# Shaping a nanobody against ribonuclease P protein component 1

The target is ribonuclease P protein component 1 from Thermoprotei.

Target sequence: MRRGSDNIYHHILIGLETEIISSTDPSLENIKGIVVDETARTLKIYSPDDNKIRIVSKIGTVFKFKIPETMEEIIVMGDRLLGRPGQRIKKVIRI

Starting nanobody, numbered sequentially along the chain: EVQLVESGGGLVQPGGSLRLSCAASGFIIEYTAVSWVRQAPGKGLEWIGRIRIGDIIDYNPSLKSLVTISRDNSKNTLYLQMNSLRAEDTATYYCAKAGHGSLYGGPSLSNLDYWGQGTTVTVSS

Computed backbone of the complex, before any changes:
Amino acid sequence: MRRGSDNIYHHILIGLETEIISSTDPSLENIKGIVVDETARTLKIYSPDDNKIRIVSKIGTVFKFKIPETMEEIIVMGDRLLGRPGQRIKKVIRI
Amino acid sequence: EVQLVESGGGLVQPGGSLRLSCAASGFIIEYTAVSWVRQAPGKGLEWIGRIRIGDIIDYNPSLKSLVTISRDNSKNTLYLQMNSLRAEDTATYYCAKAGHGSLYGGPSLSNLDYWGQGTTVTVSS
Repeated sequence: MRRGSDNIYHHILIGLETEIISSTDPSLENIKGIVVDETARTLKIYSPDDNKIRIVSKIGTVFKFKIPETMEEIIVMGDRLLGRPGQRIKKVIRI
Repeated sequence: EVQLVESGGGLVQPGGSLRLSCAASGFIIEYTAVSWVRQAPGKGLEWIGRIRIGDIIDYNPSLKSLVTISRDNSKNTLYLQMNSLRAEDTATYYCAKAGHGSLYGGPSLSNLDYWGQGTTVTVSS
């Protein structure tokens, strides 16, 4: 609820709209979708445009996320998102 | 190809109930946002409500006591349960999918990129 663009890496990523800005796998670049699952090292992204689910490595990938609370778009290096949601998310986000 | 097909419309008496279905294909309904919208004869479009990822449902406040939105992800199908129907609920009922970038915006008909053909509900004594 009180999440802004400056604390995205502490936030649960499932449900966020995303775009892959850059990737070590060029076939992933410009893919748009929604995060439907997350592991310590990957995001599972569903793209309605081609009706495909992709498992995307956090390492080597630059993501753009839309923050639902503010409608801001932010660019995040996937290397900064390593870790499972519980391990990465501080207690302060629970209200 | 994205398709949405509404069904379950028909004639119902005032005070009656009806359940509409929206069968989706070409996309996974669980991972998107899909709205119900209606249009009474000679009137504009009225947004009813939306279900999105995480089973989060938003309703038009003026209709919230009348309707219940649900979905069955295994059938890729959205439902609209309507109760205590009145003559003013006579309308064509549509389901419509949100486009990318529009999953979380407020109720806006411009954010809906694919629409079904609609199913007609007539409430008449």

Every structure and binding effect described here is computed rather than measured.

## CDR1 and CDR3 contacts

Is the binder replacement Phe27Ser neutral for predicted binding? No, it's detrimental. Phe27, in CDR1, only grazes target Tyr46 and Asn51, yet the serine mutant cannot be placed reliably on the target. Such light contacts don't explain the loss. The starting design remains the current lead.

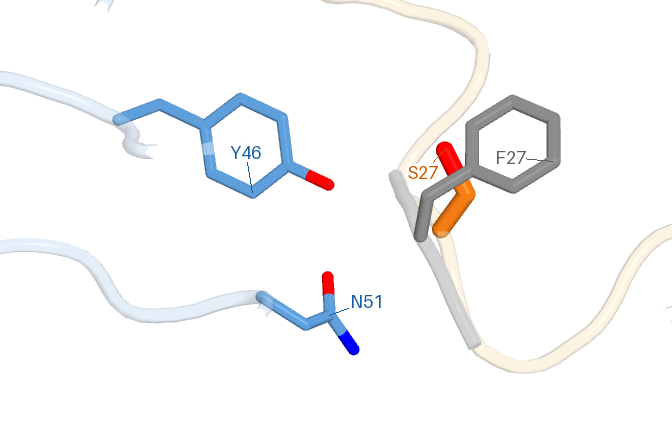
Phe27Ser, with the old side chain in gray, the new one in orange, and target Tyr46 and Asn51 in blue. Throughout, dashed lines are the polar contacts of just the one model drawn; only those that persist from model to model count as bonds in the text.

Do Ile28Pro and Tyr104Asp together help or hurt? They hurt predicted binding badly. Ile28, in CDR1, rests on target Tyr46 and makes a backbone hydrogen bond to it. Binder Tyr104, in CDR3, hydrogen-bonds to the backbone of target Gly15 and lies against Gly15 and Pro68, a surface that probably suits a ring better than a short acid. No dependable pose emerges.

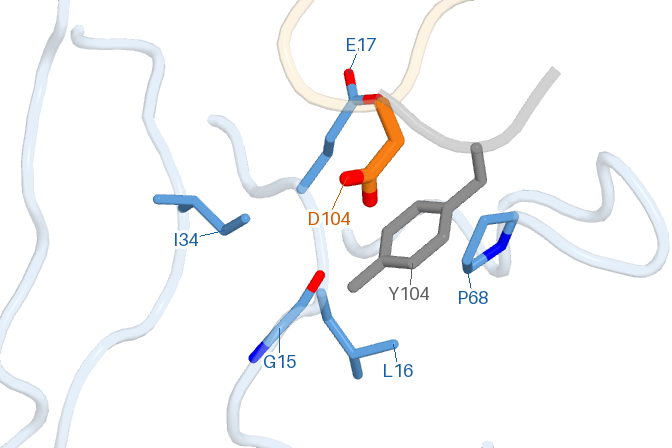
Tyr104Asp beside target Gly15, Glu17 and Pro68.

Any binding penalty from Ile28Pro alone? Yes, a large predicted penalty, again with an uncertain pose. Proline restricts the backbone and has no amide hydrogen to donate, so it may disrupt the backbone bond to target Tyr46.

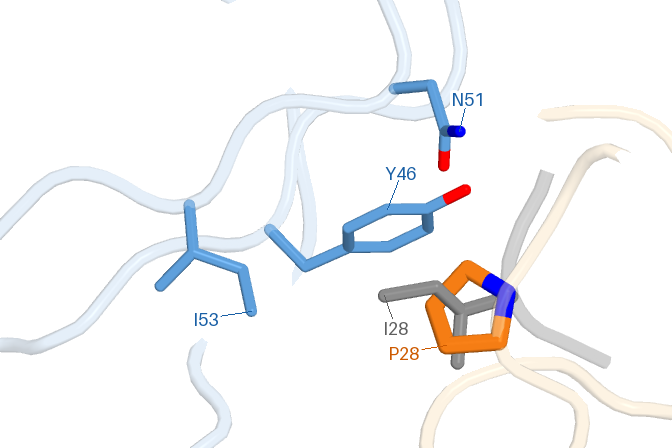
Ile28Pro near target Tyr46, Asn51 and Ile53.

Is Gly101Leu with Tyr104Ser a neutral change? No, it's predicted to be detrimental, and the binder's placement becomes unclear. In the current lead, the backbone of Gly101 in CDR3 bonds to target Glu17 and Lys66. Leucine may crowd that close approach, while serine removes the ring covering target Gly15 and Pro68.

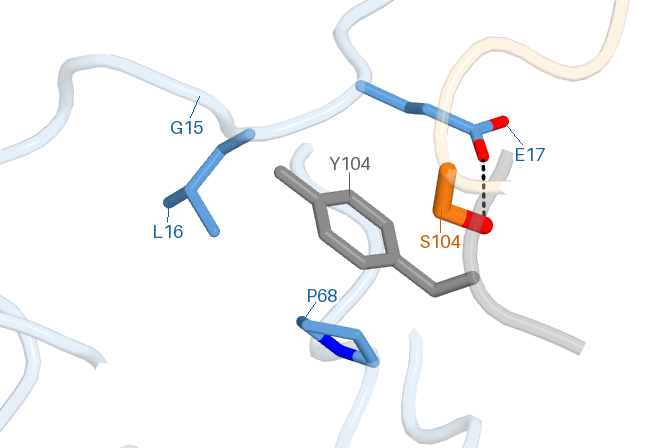
Tyr104Ser with target Gly15, Leu16, Glu17 and Pro68.

Do Phe27Gln and Ser102Asn help or hurt? Neither, by prediction. Gln27 settles against target Pro48, and Asn102 in CDR3 brushes target Glu17 and Lys66, where serine brushed only Glu17. Elsewhere, the binder loses some packing and the bond from Gly101 to target Glu17, so gains and losses may cancel. Neither replacement is kept.

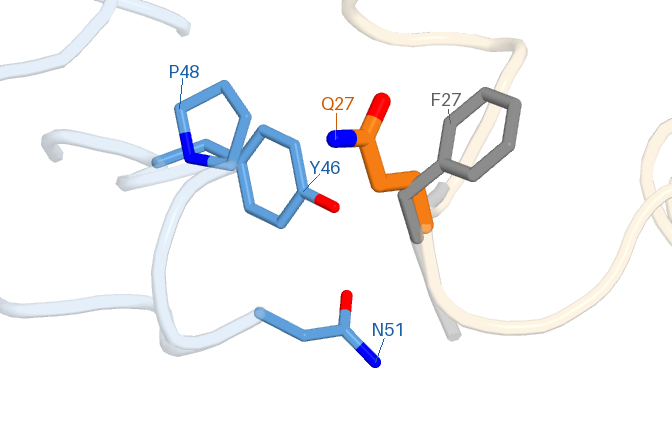
Phe27Gln near target Tyr46, Pro48 and Asn51.

Any penalty from Phe27Thr with His100Arg? Yes, predicted binding weakens. His100, in CDR3, lies against target Lys32 and Gly33, and arginine would bring a positive charge near that lysine. Repulsion is only a guess, since the mutant's pose is unresolved and binder position 27 changes too.

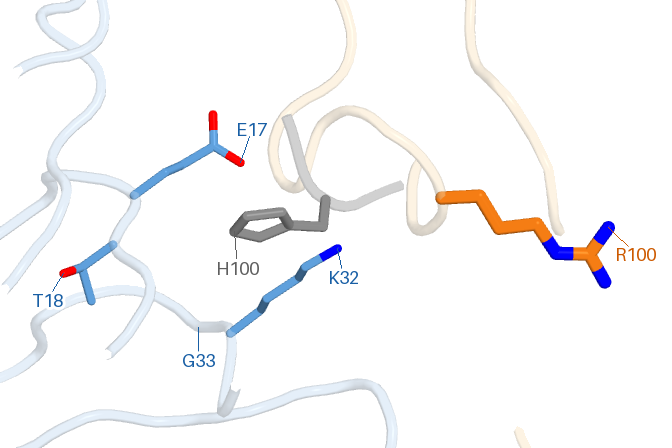
His100Arg, laid onto the earlier design's pose, with target Glu17, Lys32 and Gly33.

## CDR2 and the loops around it

Are Ile28Leu and Ile53Thr neutral together? No, they're highly detrimental in the prediction, leaving no trustworthy pose. Binder Ile53, in CDR2, sits on the hydrophobic target pair Ile34 and Val36, which a smaller, more polar threonine probably covers poorly. Leucine also alters the branching next to target Tyr46, so the cause could be either replacement.

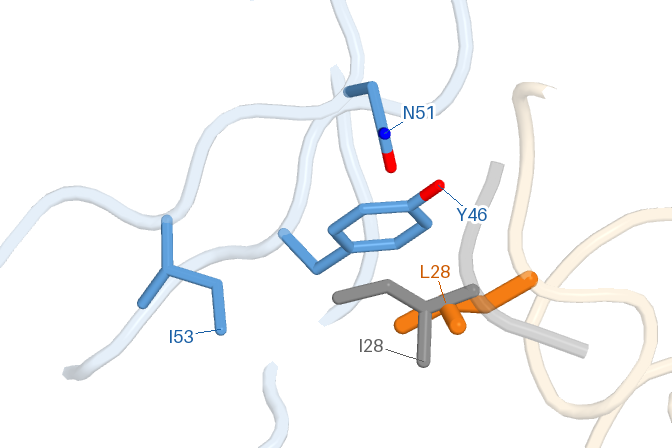
Ile28Leu beside the target's Tyr46, Asn51 and Ile53.

Does Tyr31Val with Gly101Tyr help or hurt? It greatly hurts modelled binding. Tyr31, in CDR1, spans target Val36 and Tyr46, and valine may be too short for that. Tyrosine at binder position 101 adds bulk where the backbone approaches target Glu17 and Lys66. The mutant's own contacts cannot be established.

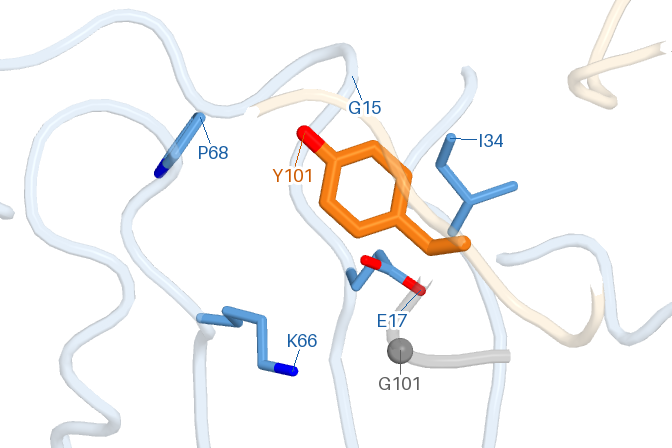
Gly101Tyr, overlaid on the earlier design's pose, with target Gly15, Glu17 and Lys66.

Is there a cost to Phe27Tyr with Ile28Glu? Yes, a predicted penalty, with no settled binding geometry. Glutamate puts a charge where isoleucine offered a nonpolar surface to target Tyr46. That is a plausible cause, although the added hydroxyl at binder position 27 may contribute.

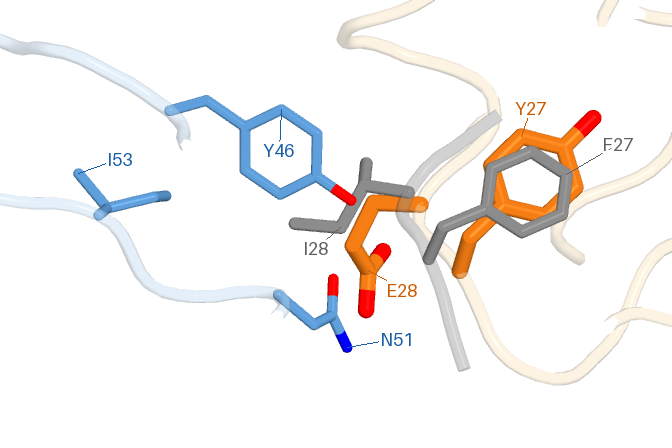
Ile28Glu and Phe27Tyr near target Tyr46, Asn51 and Ile53.

Is the binder's Ile53Phe neutral as far as binding goes? No, it's predicted to be beneficial. Isoleucine contacts target Ile34 and Val36, whereas phenylalanine keeps Val36 and reaches target Ile14 and Gly15. The broader ring seems to cover this nonpolar patch better, even though binder His100 leaves target Gly33 and binder Gly101 loses its bond to target Glu17. This mutant becomes the current lead.

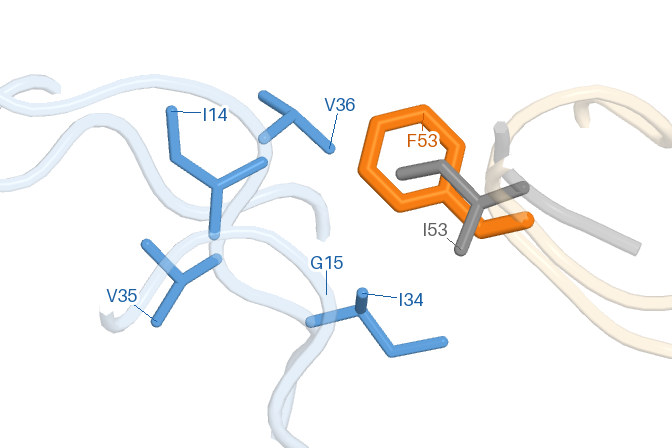
Binder Ile53Phe with target Ile14, Gly15, Ile34 and Val36.

Do Phe27Thr and Tyr31Trp help or hurt? They hurt severely in the prediction, and no convincing complex forms. Tryptophan may be too large for tyrosine's place against target Val36 and Tyr46. However, threonine removes light contacts with target Tyr46, Pro48 and Asn51, and it resembles the serine that fares poorly at binder position 27.

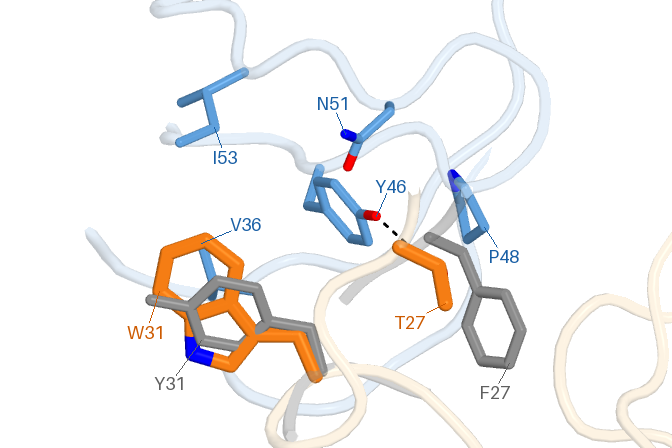
Tyr31Trp and Phe27Thr beside target Val36, Tyr46 and Pro48.

## CDR3 near target Glu17 and Met71

Any binding penalty from Ser102Asn with Leu103Arg? Yes, a penalty is predicted. In the current lead, Ser102 hydrogen-bonds to target Glu17, which asparagine merely skims. Arg103 gains a bond to the backbone of target Gly15 but gives up leucine's contacts with target Lys32, Gly33 and Pro48. Binder Thr32 also leaves Pro48, so the new bond apparently fails to cover the losses.

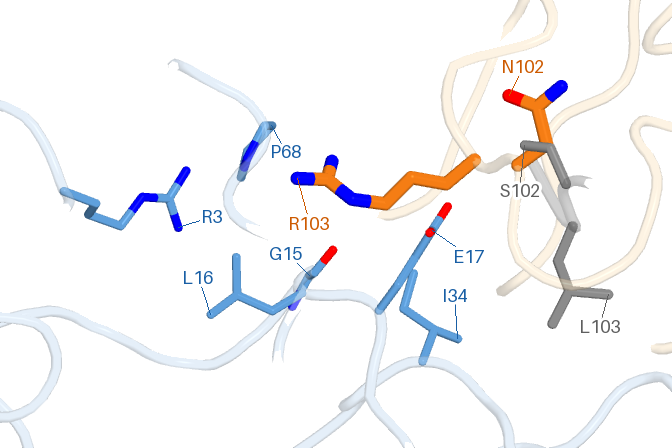
Leu103Arg and Ser102Asn, with the old binder laid onto the new pose, near target Gly15, Glu17 and Ile34.

Is Phe27Leu with Leu103His a neutral change? No, it benefits predicted binding. Leu27 stays at the fringe. His103 covers less of the target than leucine but keeps the backbone bond to Glu17 and the packing against Glu17 and Ile34. Binder His100 and Gly101 now also bond to that glutamate, and binder Tyr104 meets target Lys66. This richer network may explain the gain, though neither replacement is tested alone. Both pass into the current lead.

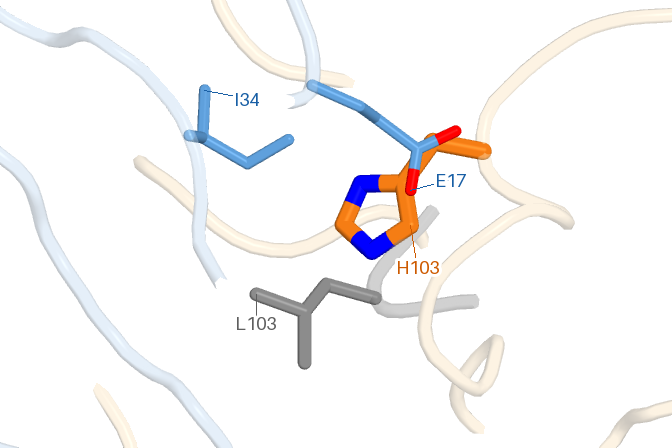
Leu103His, with the old binder overlaid on the new pose, beside target Glu17 and Ile34.

Do His103Phe and Gly105Phe help or hurt? They sharply hurt computed binding. Phe105 presses on target Met71, which glycine hardly reaches, but Phe103 loses the backbone bond to target Glu17 and the contact with Ile34. Binder His100 loses its bond to Glu17 too, suggesting that the added bulk unsettles the loop.

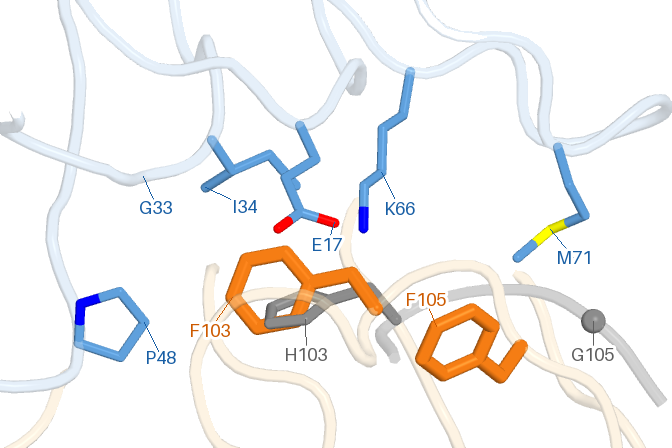
His103Phe and Gly105Phe with target Glu17, Ile34 and Met71.

Any penalty from Phe53Val with Ser102Arg? Yes, a heavy predicted one. Val53 retains target Gly15 and Ile34 but misses Ile14 and Val36. Arg102 gains a backbone bond to target Glu17 while bringing its positive charge close to target Lys66. Poorer coverage and repulsion could both matter, as could the lost salt bridge between binder Lys97 and target Asp49.

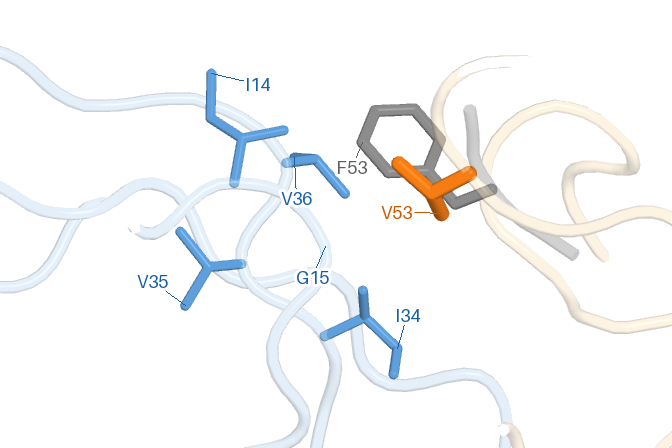
Phe53Val near target Ile14, Gly15, Ile34 and Val36.

Are Leu27Phe and Gly106Pro neutral together? No, they're modelled as beneficial. The restored Phe27, like leucine, makes only glancing contacts. Pro106 rests on target Met71, whereas glycine had no stable partner, and it may also stiffen CDR3. Binder Ser102 gains a backbone bond to target Glu17, and binder His100 regains target Gly33. The credit belongs to the pair, and both join the current lead.

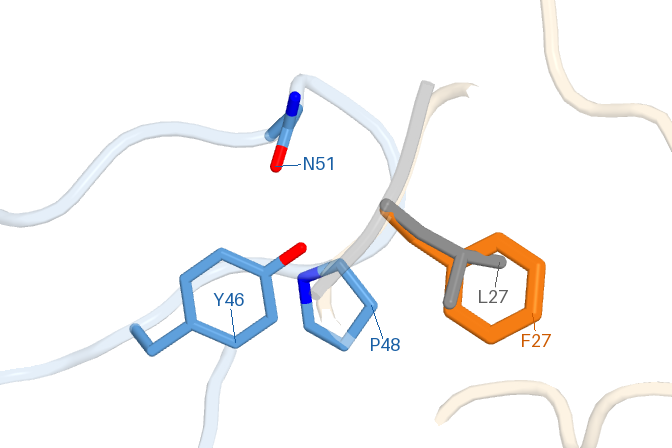
Leu27Phe beside target Tyr46, Pro48 and Asn51.

Does His103Arg help or hurt? It hurts predicted binding a great deal. Arginine keeps the backbone bond to target Glu17 and adds a salt bridge, but leaves target Ile34. Binder His100 loses its hold on Glu17, and binder Thr32 comes off target Pro48. Arginine may be competing with His100 for the glutamate, disrupting more than it adds.

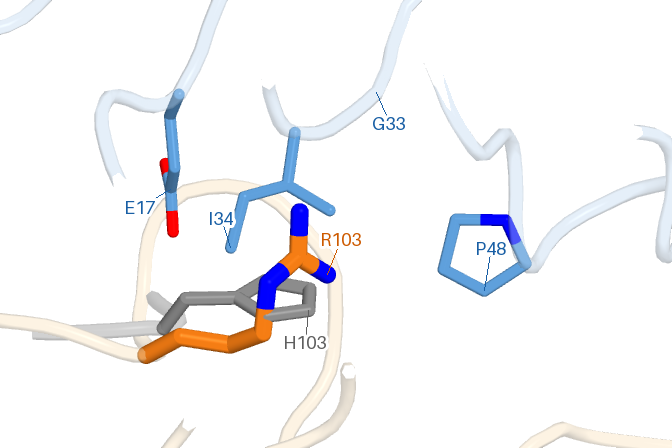
His103Arg with target Glu17, Ile34 and Pro48.

Is there a binding cost to Phe27Met with Gly105Tyr? Yes, a large one is predicted. Met27 remains peripheral. Where glycine only grazed target Met71, Tyr105 lies against it and hydrogen-bonds to target Lys66. Yet binder His100 and Tyr104 lose bonds to target Glu17. As with Phe105, a ring here may disturb the loop, though neither ring is tested alone.

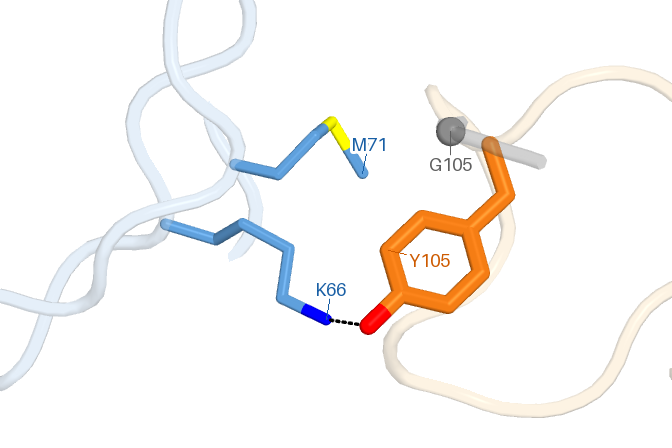
Gly105Tyr beside target Lys66 and Met71.

Is Thr32Ser with His100Phe neutral? No, it's strongly detrimental to predicted binding. Serine lacks threonine's methyl group and loses the CDR1 contact with target Pro48. Phe100 touches more of the target, adding Ile34 and Pro48, but cannot supply histidine's hydrogen bond to target Glu17. Binder Ser102 and Tyr104 also lose bonds, and Pro106 leaves target Met71. Wider packing seems a poor substitute for this network.

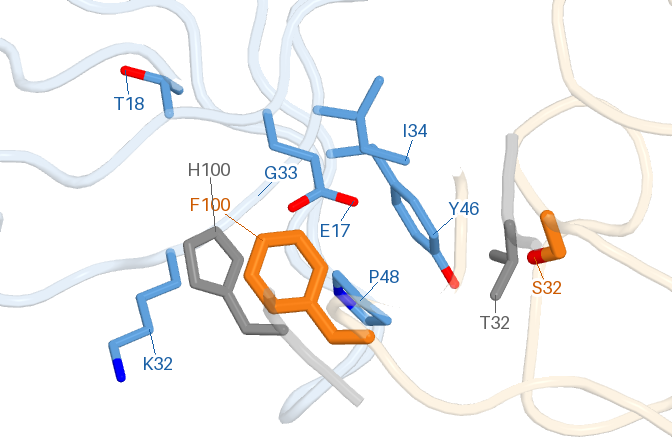
His100Phe and Thr32Ser near target Glu17, Lys32, Tyr46 and Pro48.

## The whole interface

The best design carries Ile53Phe, Leu103His and Gly106Pro, and its predicted binding is far better than the starting nanobody's.

Final sequence: EVQLVESGGGLVQPGGSLRLSCAASGFIIEYTAVSWVRQAPGKGLEWIGRIRFGDIIDYNPSLKSLVTISRDNSKNTLYLQMNSLRAEDTATYYCAKAGHGSHYGPPSLSNLDYWGQGTTVTVSS

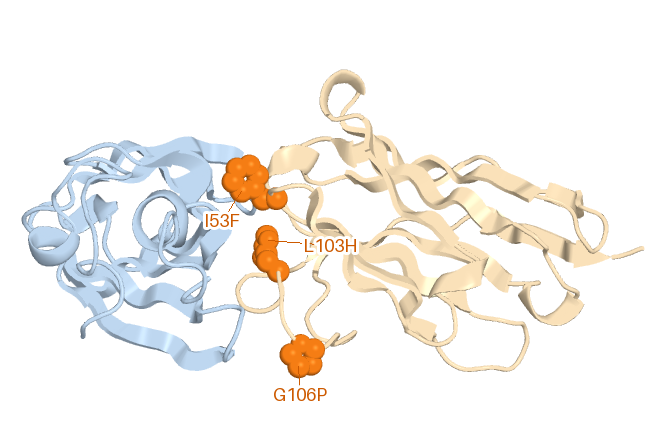
The final complex, with the target pale blue, the binder pale orange and side chains that differ from the start as orange spheres.

The predictions favor a CDR3 that surrounds target Glu17 with hydrogen bonds, from binder His100 and the backbones of Gly101, Ser102 and His103. Binder Tyr104 extends this grip, lying across target Leu16, Glu17, Lys66 and Pro68. The favored loop has histidines at 100 and 103, glycines at 101 and 105, and a compact Pro106 against target Met71. Binder Lys97 pairs with target Asp49, although binder Asp113 leaves a like charge near that aspartate.

Elsewhere, the predictions favor well-fitted hydrophobic surfaces: binder Phe53 over target Ile14, Gly15 and Val36, binder Ile28 and Tyr31 around target Tyr46, and binder Thr32 on target Pro48.

They argue most directly against serine at binder position 27, proline at 28 and arginine at 103. Paired replacements also suggest avoiding bulk at 101 or 105 and a small side chain at 53 or 104. A new salt bridge or extra packing brings no predicted benefit in these mutants when the bond from binder His100 to target Glu17 is lost.